Biochemist: The target is 6-carboxy-5,6,7,8-tetrahydropterin synthase from Bacilli: MMYNDISEVQLPQQFKYGSQQDIVVRSYYQFTADNRIYFDAHHYRDLIDHEYRLTIDIQSPVNAYGLAIDFFDIDEIYYQYIHPKLDGQLINNTLILMNTTAENIANWLWEQFKHHLPSGHHICRLELAETAQHSVILDSRLNYKRV

The starting minibinder is: GFRRLSGKNPALEFFVYLALRELGYYPAEPELTVFADGNLYRVEIKTPEARFLGFFEKDENIYHVLSIEKV

Predicted complex (target, then binder):
Amino acid sequence: MMYNDISEVQLPQQFKYGSQQDIVVRSYYQFTADNRIYFDAHHYRDLIDHEYRLTIDIQSPVNAYGLAIDFFDIDEIYYQYIHPKLDGQLINNTLILMNTTAENIANWLWEQFKHHLPSGHHICRLELAETAQHSVILDSRLNYKRV
Amino acid sequence: GFRRLSGKNPALEFFVYLALRELGYYPAEPELTVFADGNLYRVEIKTPEARFLGFFEKDENIYHVLSIEKV
């Protein structure tokens, strides 16, 4: 009898391993944009055809079948609501109520995921890399008190 | 006319996968050959299970499936 015949696999007696804790799933995206960034009212820097890299962590319960949030559903949020506003764009024209710093873009991204995620699933960490050496991070575990 | 495109297009790849998923196919790594004529995209899709021909219309980096059929 052959040991590895996937066609002979049977339904498991249980779909979950052990008791339940939330899991974090991680997704990676990138976009390329033109961007004017102001240092103050009179000084700015232009980035042209500039690559950004995004890493997001979503805390998710594991369902009765042993599955967290589907990675496909996370990709759908990104490609339906986020990517079109960023990739190939002059983002000063699509993110119009802000100075388009890495910090402000990261906060906007956080709010997009927060808005679109189904109930019970929470973005808990976001990293937006502006270069290979520099990124900004939002993390829900930071002690940050603002009223 | 349609011209063959090279390079990666992750947005198109997502919308191709979305269309395949709606047909009940969940390939890990479909192979795409992509042709474009303006906003119209012809995508030849090869999976371990089957081959598909899809047509998509691009609107602001969203690719709407016009048709997709097993070939």

Structural biologist: All structures and changes in binding here are computed predictions, unconfirmed by measurement.

Biochemist: How would you characterise the impact of the binder edit Arg21Tyr on the bound state?

Structural biologist: The bound state is predicted to be destabilised. Arg21, in the binder's first helix, forms a salt bridge with target Asp70 and rests against target Phe72. Tyrosine lacks the charge for that bridge, a likely cost, though the mutant cannot be placed reliably on the target. The starting design remains the running best.

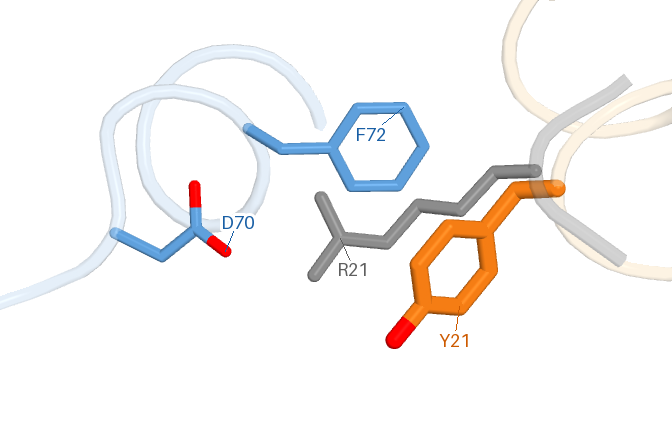
Arg21Tyr is shown with target Asp70 and Phe72, the old side chain in gray, the new in orange and target residues in blue. Here and below, any dashes link polar atoms that lie close in one sampled model; the discussion ignores those that don't recur across predictions.

Biochemist: Which direction does the affinity move with Asn61Tyr?

Structural biologist: Sharply downward, in the prediction, so Asn61 stays. This binder loop residue lies against target Pro84 and hydrogen-bonds to the backbone of target Asp87. The mutant's position is uncertain, but a bulky ring probably cannot reproduce the small amide's close approach to the backbone.

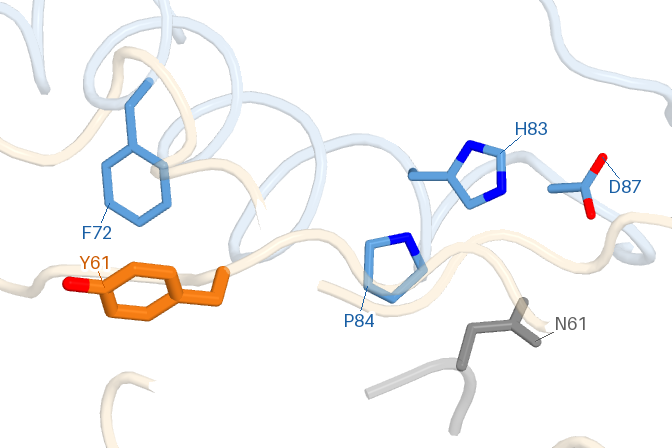
Asn61Tyr is laid onto the earlier design's pose, beside target Phe72, His83, Pro84 and Asp87.

Biochemist: In your opinion, does Phe15His push the affinity up or down?

Structural biologist: Down, as modelled, so Phe15 is kept. From the binder's first helix it meets target Tyr79 and Gln80, whereas histidine only grazes Tyr79. The smaller, more polar ring seems to cover this part of the target helix less well.

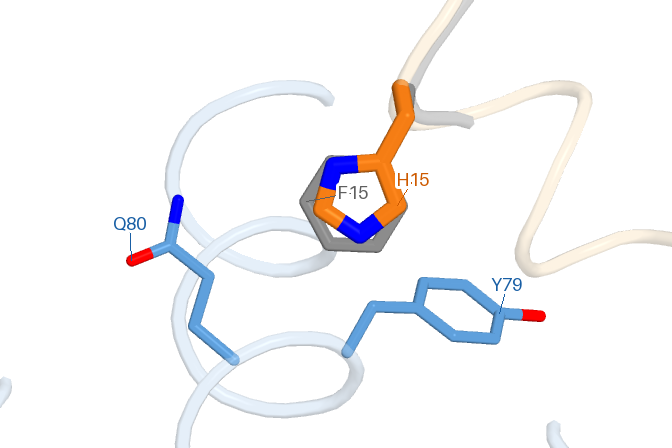
Phe15His is shown with target Tyr79 and Gln80.

Biochemist: What does Ile62Asp do to the bound state?

Structural biologist: It is predicted to destabilise it greatly, and Ile62 stays. That residue, on the binder's fourth strand, makes a nonpolar contact with target Pro84. No dependable arrangement emerges with aspartate, whose short, charged side chain is presumably a poor partner for a proline ring.

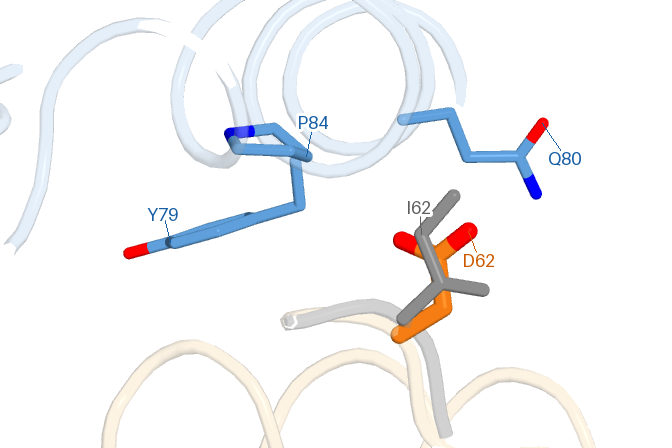
Ile62Asp is shown with target Tyr79, Gln80 and Pro84.

Biochemist: Which way does the affinity go with Arg21Trp?

Structural biologist: Steeply downward, by computation, so the edit is dropped. Where this mutant sits is unclear. Tryptophan might in principle stack with target Phe72, but it cannot replace arginine's salt bridge to target Asp70, and its bulk may be hard to accommodate.

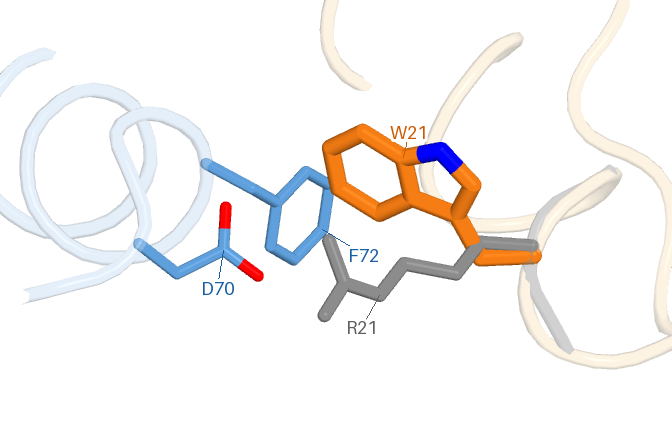
Arg21Trp is laid onto the earlier design's pose, beside target Asp70 and Phe72.

Biochemist: Would you expect Phe14Ser to raise or lower the affinity?

Structural biologist: The predicted affinity falls a long way, so Phe14 stays. Its ring reaches from the binder's first helix to nestle among target Phe72, Asp75, Glu76 and Tyr79. The mutant has no trustworthy placement; little serine would probably leave that space unfilled.

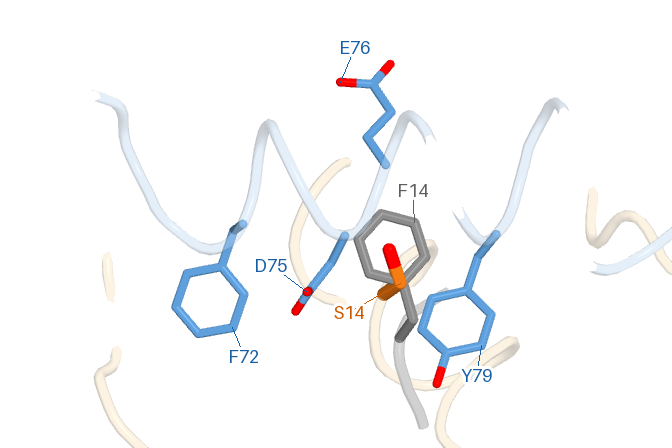
Phe14Ser is shown with target Phe72, Asp75, Glu76 and Tyr79.

Biochemist: How does the bound state respond to Leu18Lys?

Structural biologist: It is stabilised in the prediction, and this mutant becomes the running best. Leu18, in the binder's first helix, touches target Phe72. Lysine keeps that contact and adds a salt bridge to target Glu76, as its hydrocarbon stem and charged tip allow. That apparently outweighs the loss of contact between binder Phe15 and target Gln80.

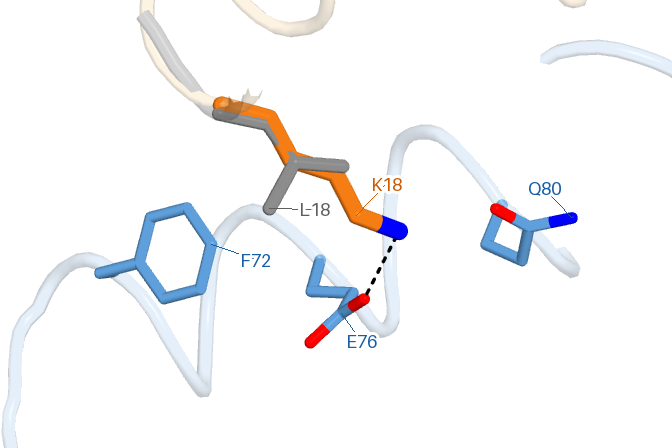
Leu18Lys is shown with target Phe72, Glu76 and Gln80.

Biochemist: Where does the affinity move with Pro10Tyr?

Structural biologist: Nowhere much; the predicted affinity stays put, and Pro10 is retained. In the binder's first helix, proline leans on target Tyr79. Tyrosine does too and also reaches target Gln30, but the added contact brings no evident benefit.

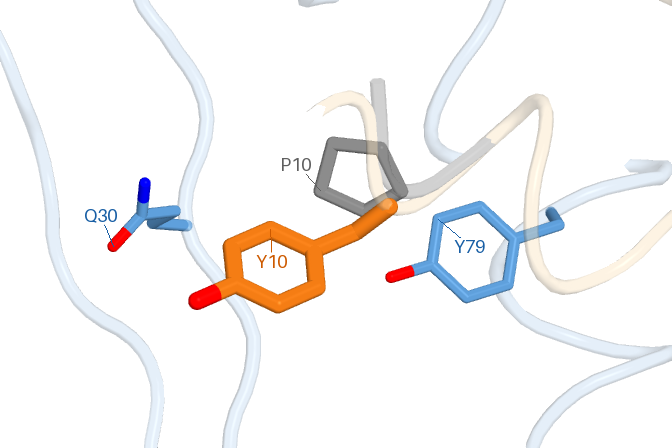
Pro10Tyr is shown with target Gln30 and Tyr79.

Biochemist: Does Lys18Asp push the affinity up or down?

Structural biologist: Far down, as computed, so Lys18 stays. Aspartate still touches target Phe72, and binder Phe15 regains target Gln80, but the salt bridge to target Glu76 is gone. Like charges probably repel here, which fits the order at this position: positive lysine, then neutral leucine, with negative aspartate far behind lysine.

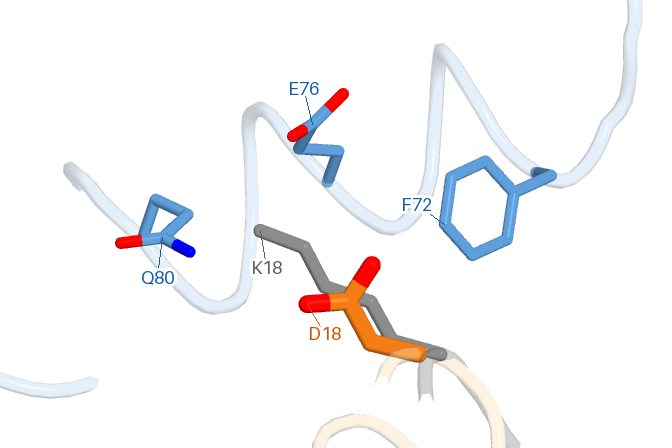
Lys18Asp is shown with target Phe72, Glu76 and Gln80.

Biochemist: How would you describe the effect of Tyr17Lys on the bound state?

Structural biologist: The modelled bound state is stabilised, so Lys17 joins Lys18 in the running best. Tyr17, in the binder's first helix, lies against target Phe72, while lysine only brushes target Phe72 and Asp75. Those contacts do not explain the gain, though extra positive charge near an acidic surface may help.

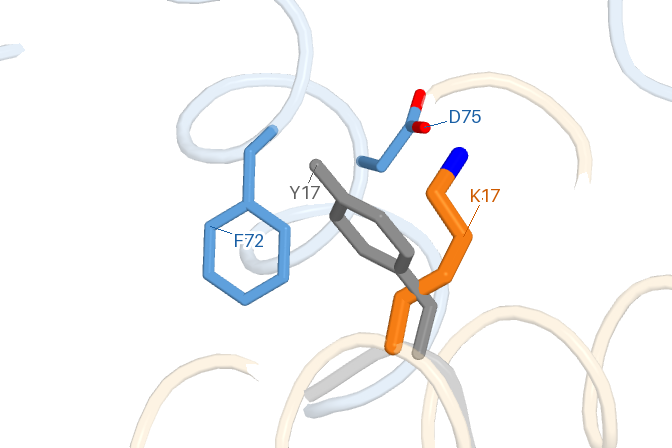
Tyr17Lys is shown with target Phe72 and Asp75.

Biochemist: In which direction does Ile62Glu take the affinity?

Structural biologist: Downward, according to the prediction, and Ile62 is kept. Isoleucine's contact with target Pro84 gives way to glancing touches on target Gln80 and Pro84, and binder Phe15 loses target Tyr79. Together with the aspartate mutant, this suggests that an acid is a poor substitute for nonpolar surface here.

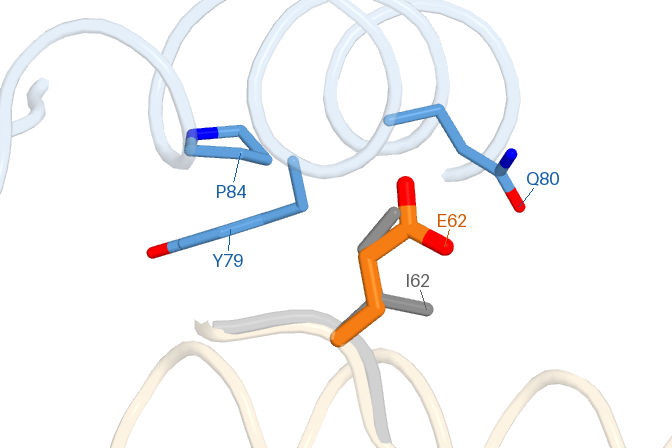
Ile62Glu is shown with target Tyr79, Gln80 and Pro84.

Biochemist: What is your view of Asp59Arg: affinity up or down?

Structural biologist: Up, as modelled, and Arg59 is carried into the running best. Neither side chain holds a lasting target contact from this spot on the binder's third strand, but binder Asn61 gains a hydrogen bond to the backbone of target Pro84. The benefit may be indirect, through a shift in that loop or a better overall charge match.

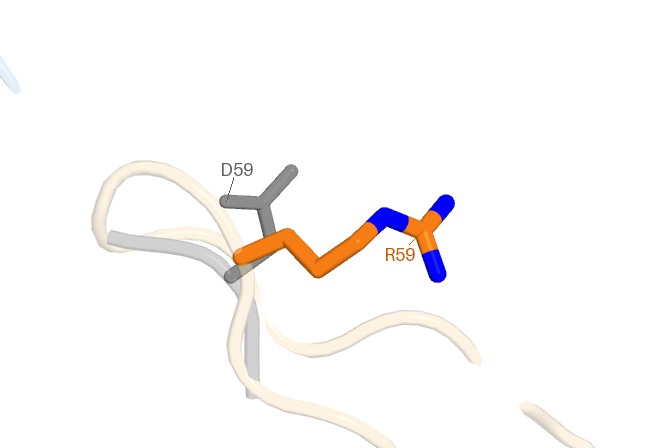
Asp59Arg is shown, with no target residue close enough to be drawn.

Biochemist: What is the impact of Arg21Phe on the bound state?

Structural biologist: It is predicted to be destabilised, so Arg21 stays. Phenylalanine keeps no consistent hold on the target, giving up both the Asp70 salt bridge and the Phe72 contact. All three aromatic replacements fare worse, suggesting that arginine's charge and reach matter.

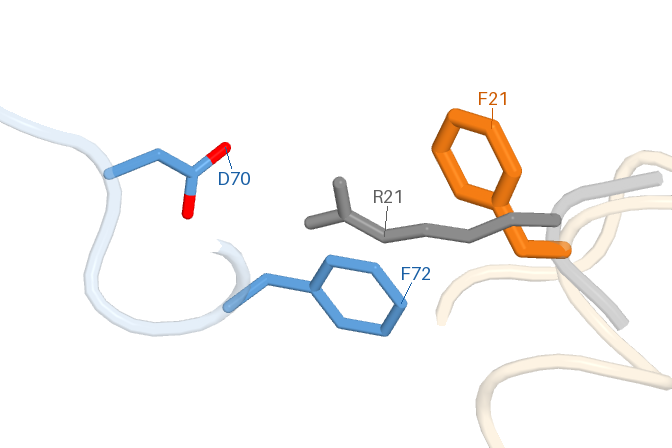
Arg21Phe is shown with target Asp70 and Phe72.

Biochemist: Which way does Phe14Lys move the affinity?

Structural biologist: Strongly downward, by prediction, leaving the running best unchanged. The mutant's placement is unresolved. Although target Asp75 and Glu76 border this site, a positive charge apparently cannot make up for the ring's fit against them and against target Phe72 and Tyr79.

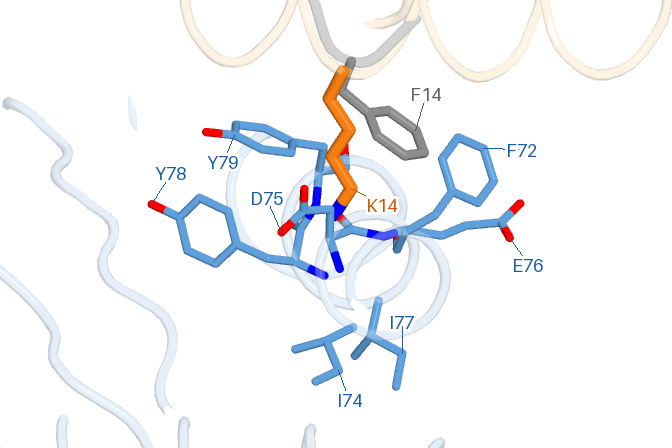
Phe14Lys is laid onto the earlier design's pose, among target residues including Phe72, Asp75, Glu76 and Tyr79.

Biochemist: And does Phe14Glu send the affinity up or down?

Structural biologist: The computed affinity goes well down, a large loss, and the edit is set aside. Again the complex cannot be modelled with confidence. Glutamate removes the ring and would bring negative charge beside target Asp75 and Glu76, plausibly a double penalty.

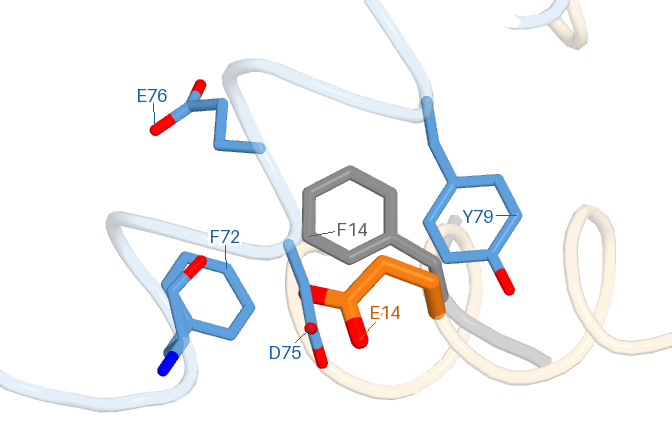
Phe14Glu is laid onto the earlier design's pose, beside target Phe72, Asp75, Glu76 and Tyr79.

Biochemist: How does the bound state fare with Phe14Asp?

Structural biologist: It is severely destabilised in the prediction, so Phe14 remains. There is no reliable geometry from which to read new contacts. Since small polar, positive and negative replacements all do far worse, the likeliest shared cause is losing the large hydrophobic ring that meets target Phe72 and Tyr79.

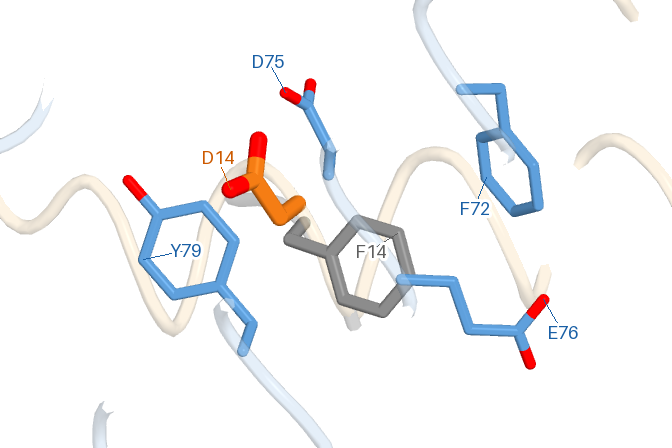
Phe14Asp is laid onto the earlier design's pose, beside target Phe72, Asp75, Glu76 and Tyr79.

Biochemist: Where does Lys17Arg take the affinity?

Structural biologist: It is expected to stay about level, so the running best keeps Lys17. Lysine just skims target Phe72, whereas arginine forms a salt bridge with target Asp75. Perhaps positive charge already supplies the benefit, and the bridge only repays the cost of shedding water and fixing a flexible side chain.

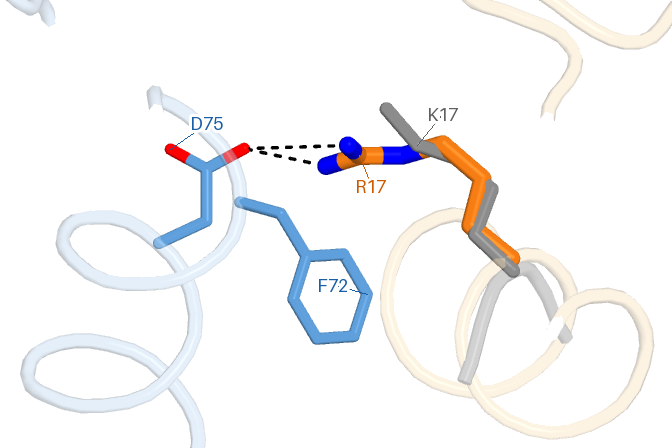
Lys17Arg is shown with target Phe72 and Asp75.

Biochemist: Would you say Phe15Ile pushes the affinity up or down?

Structural biologist: Down, the prediction says, and Phe15 stays. Its ring sits against target Tyr79, while isoleucine makes no persistent target contact. As histidine also falls short, the position seems to need both nonpolar character and phenylalanine's reach.

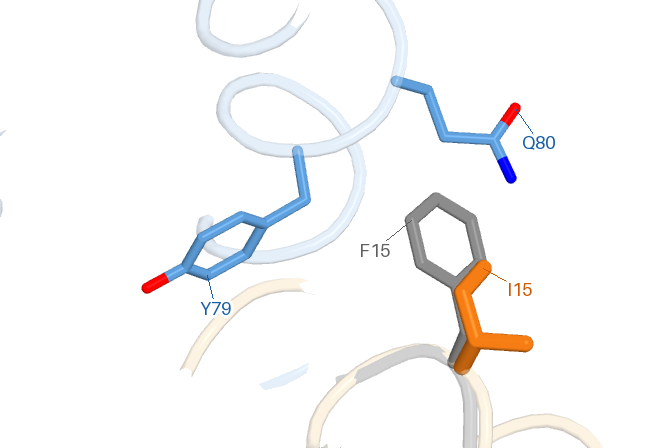
Phe15Ile is shown with target Tyr79 and Gln80.

Biochemist: Which design ranks best overall?

Structural biologist: The one carrying Leu18Lys, Tyr17Lys and Asp59Arg. It is predicted to bind far better than the start, with a confidently modelled interface. Its sequence is: GFRRLSGKNPALEFFVKKALRELGYYPAEPELTVFADGNLYRVEIKTPEARFLGFFEKRENIYHVLSIEKV

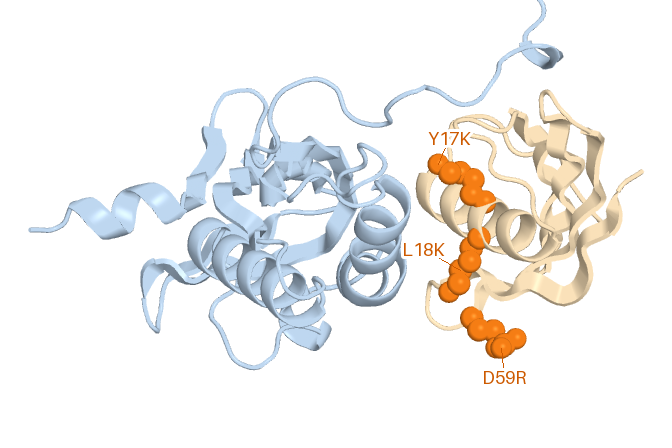
The whole final complex is shown with the target in pale blue, the binder in pale orange and side chains that differ from the start as orange spheres.

Biochemist: What does this target want from a binder?

Structural biologist: The predictions favor a helix presenting nonpolar side chains to target Phe72 and Tyr79. Binder Phe14 meets both, while binder Pro10, Ala11 and Phe15 gather around Tyr79. Positions 14 and 15 do best with phenylalanine among the residues tried; a larger ring at 10 adds nothing clear.

Beside that patch, they favor long, positive side chains. Binder Lys18 pairs with target Glu76 and binder Arg21 with target Asp70, each also touching target Phe72. Positive charge is favored at binder positions 17 and 59 too, even without a firm contact. A second foothold uses nonpolar binder Ile62 against target Pro84, and binder Asn61 hydrogen-bonding to the target backbone at Pro84 and Asp87.

They disfavor acids at binder positions 14, 18 and 62, aromatic rings at 21, tyrosine at 61, and histidine or isoleucine at 15. Even on this acidic surface, they argue against trading the binder's Phe14 for a positive charge or a small polar side chain.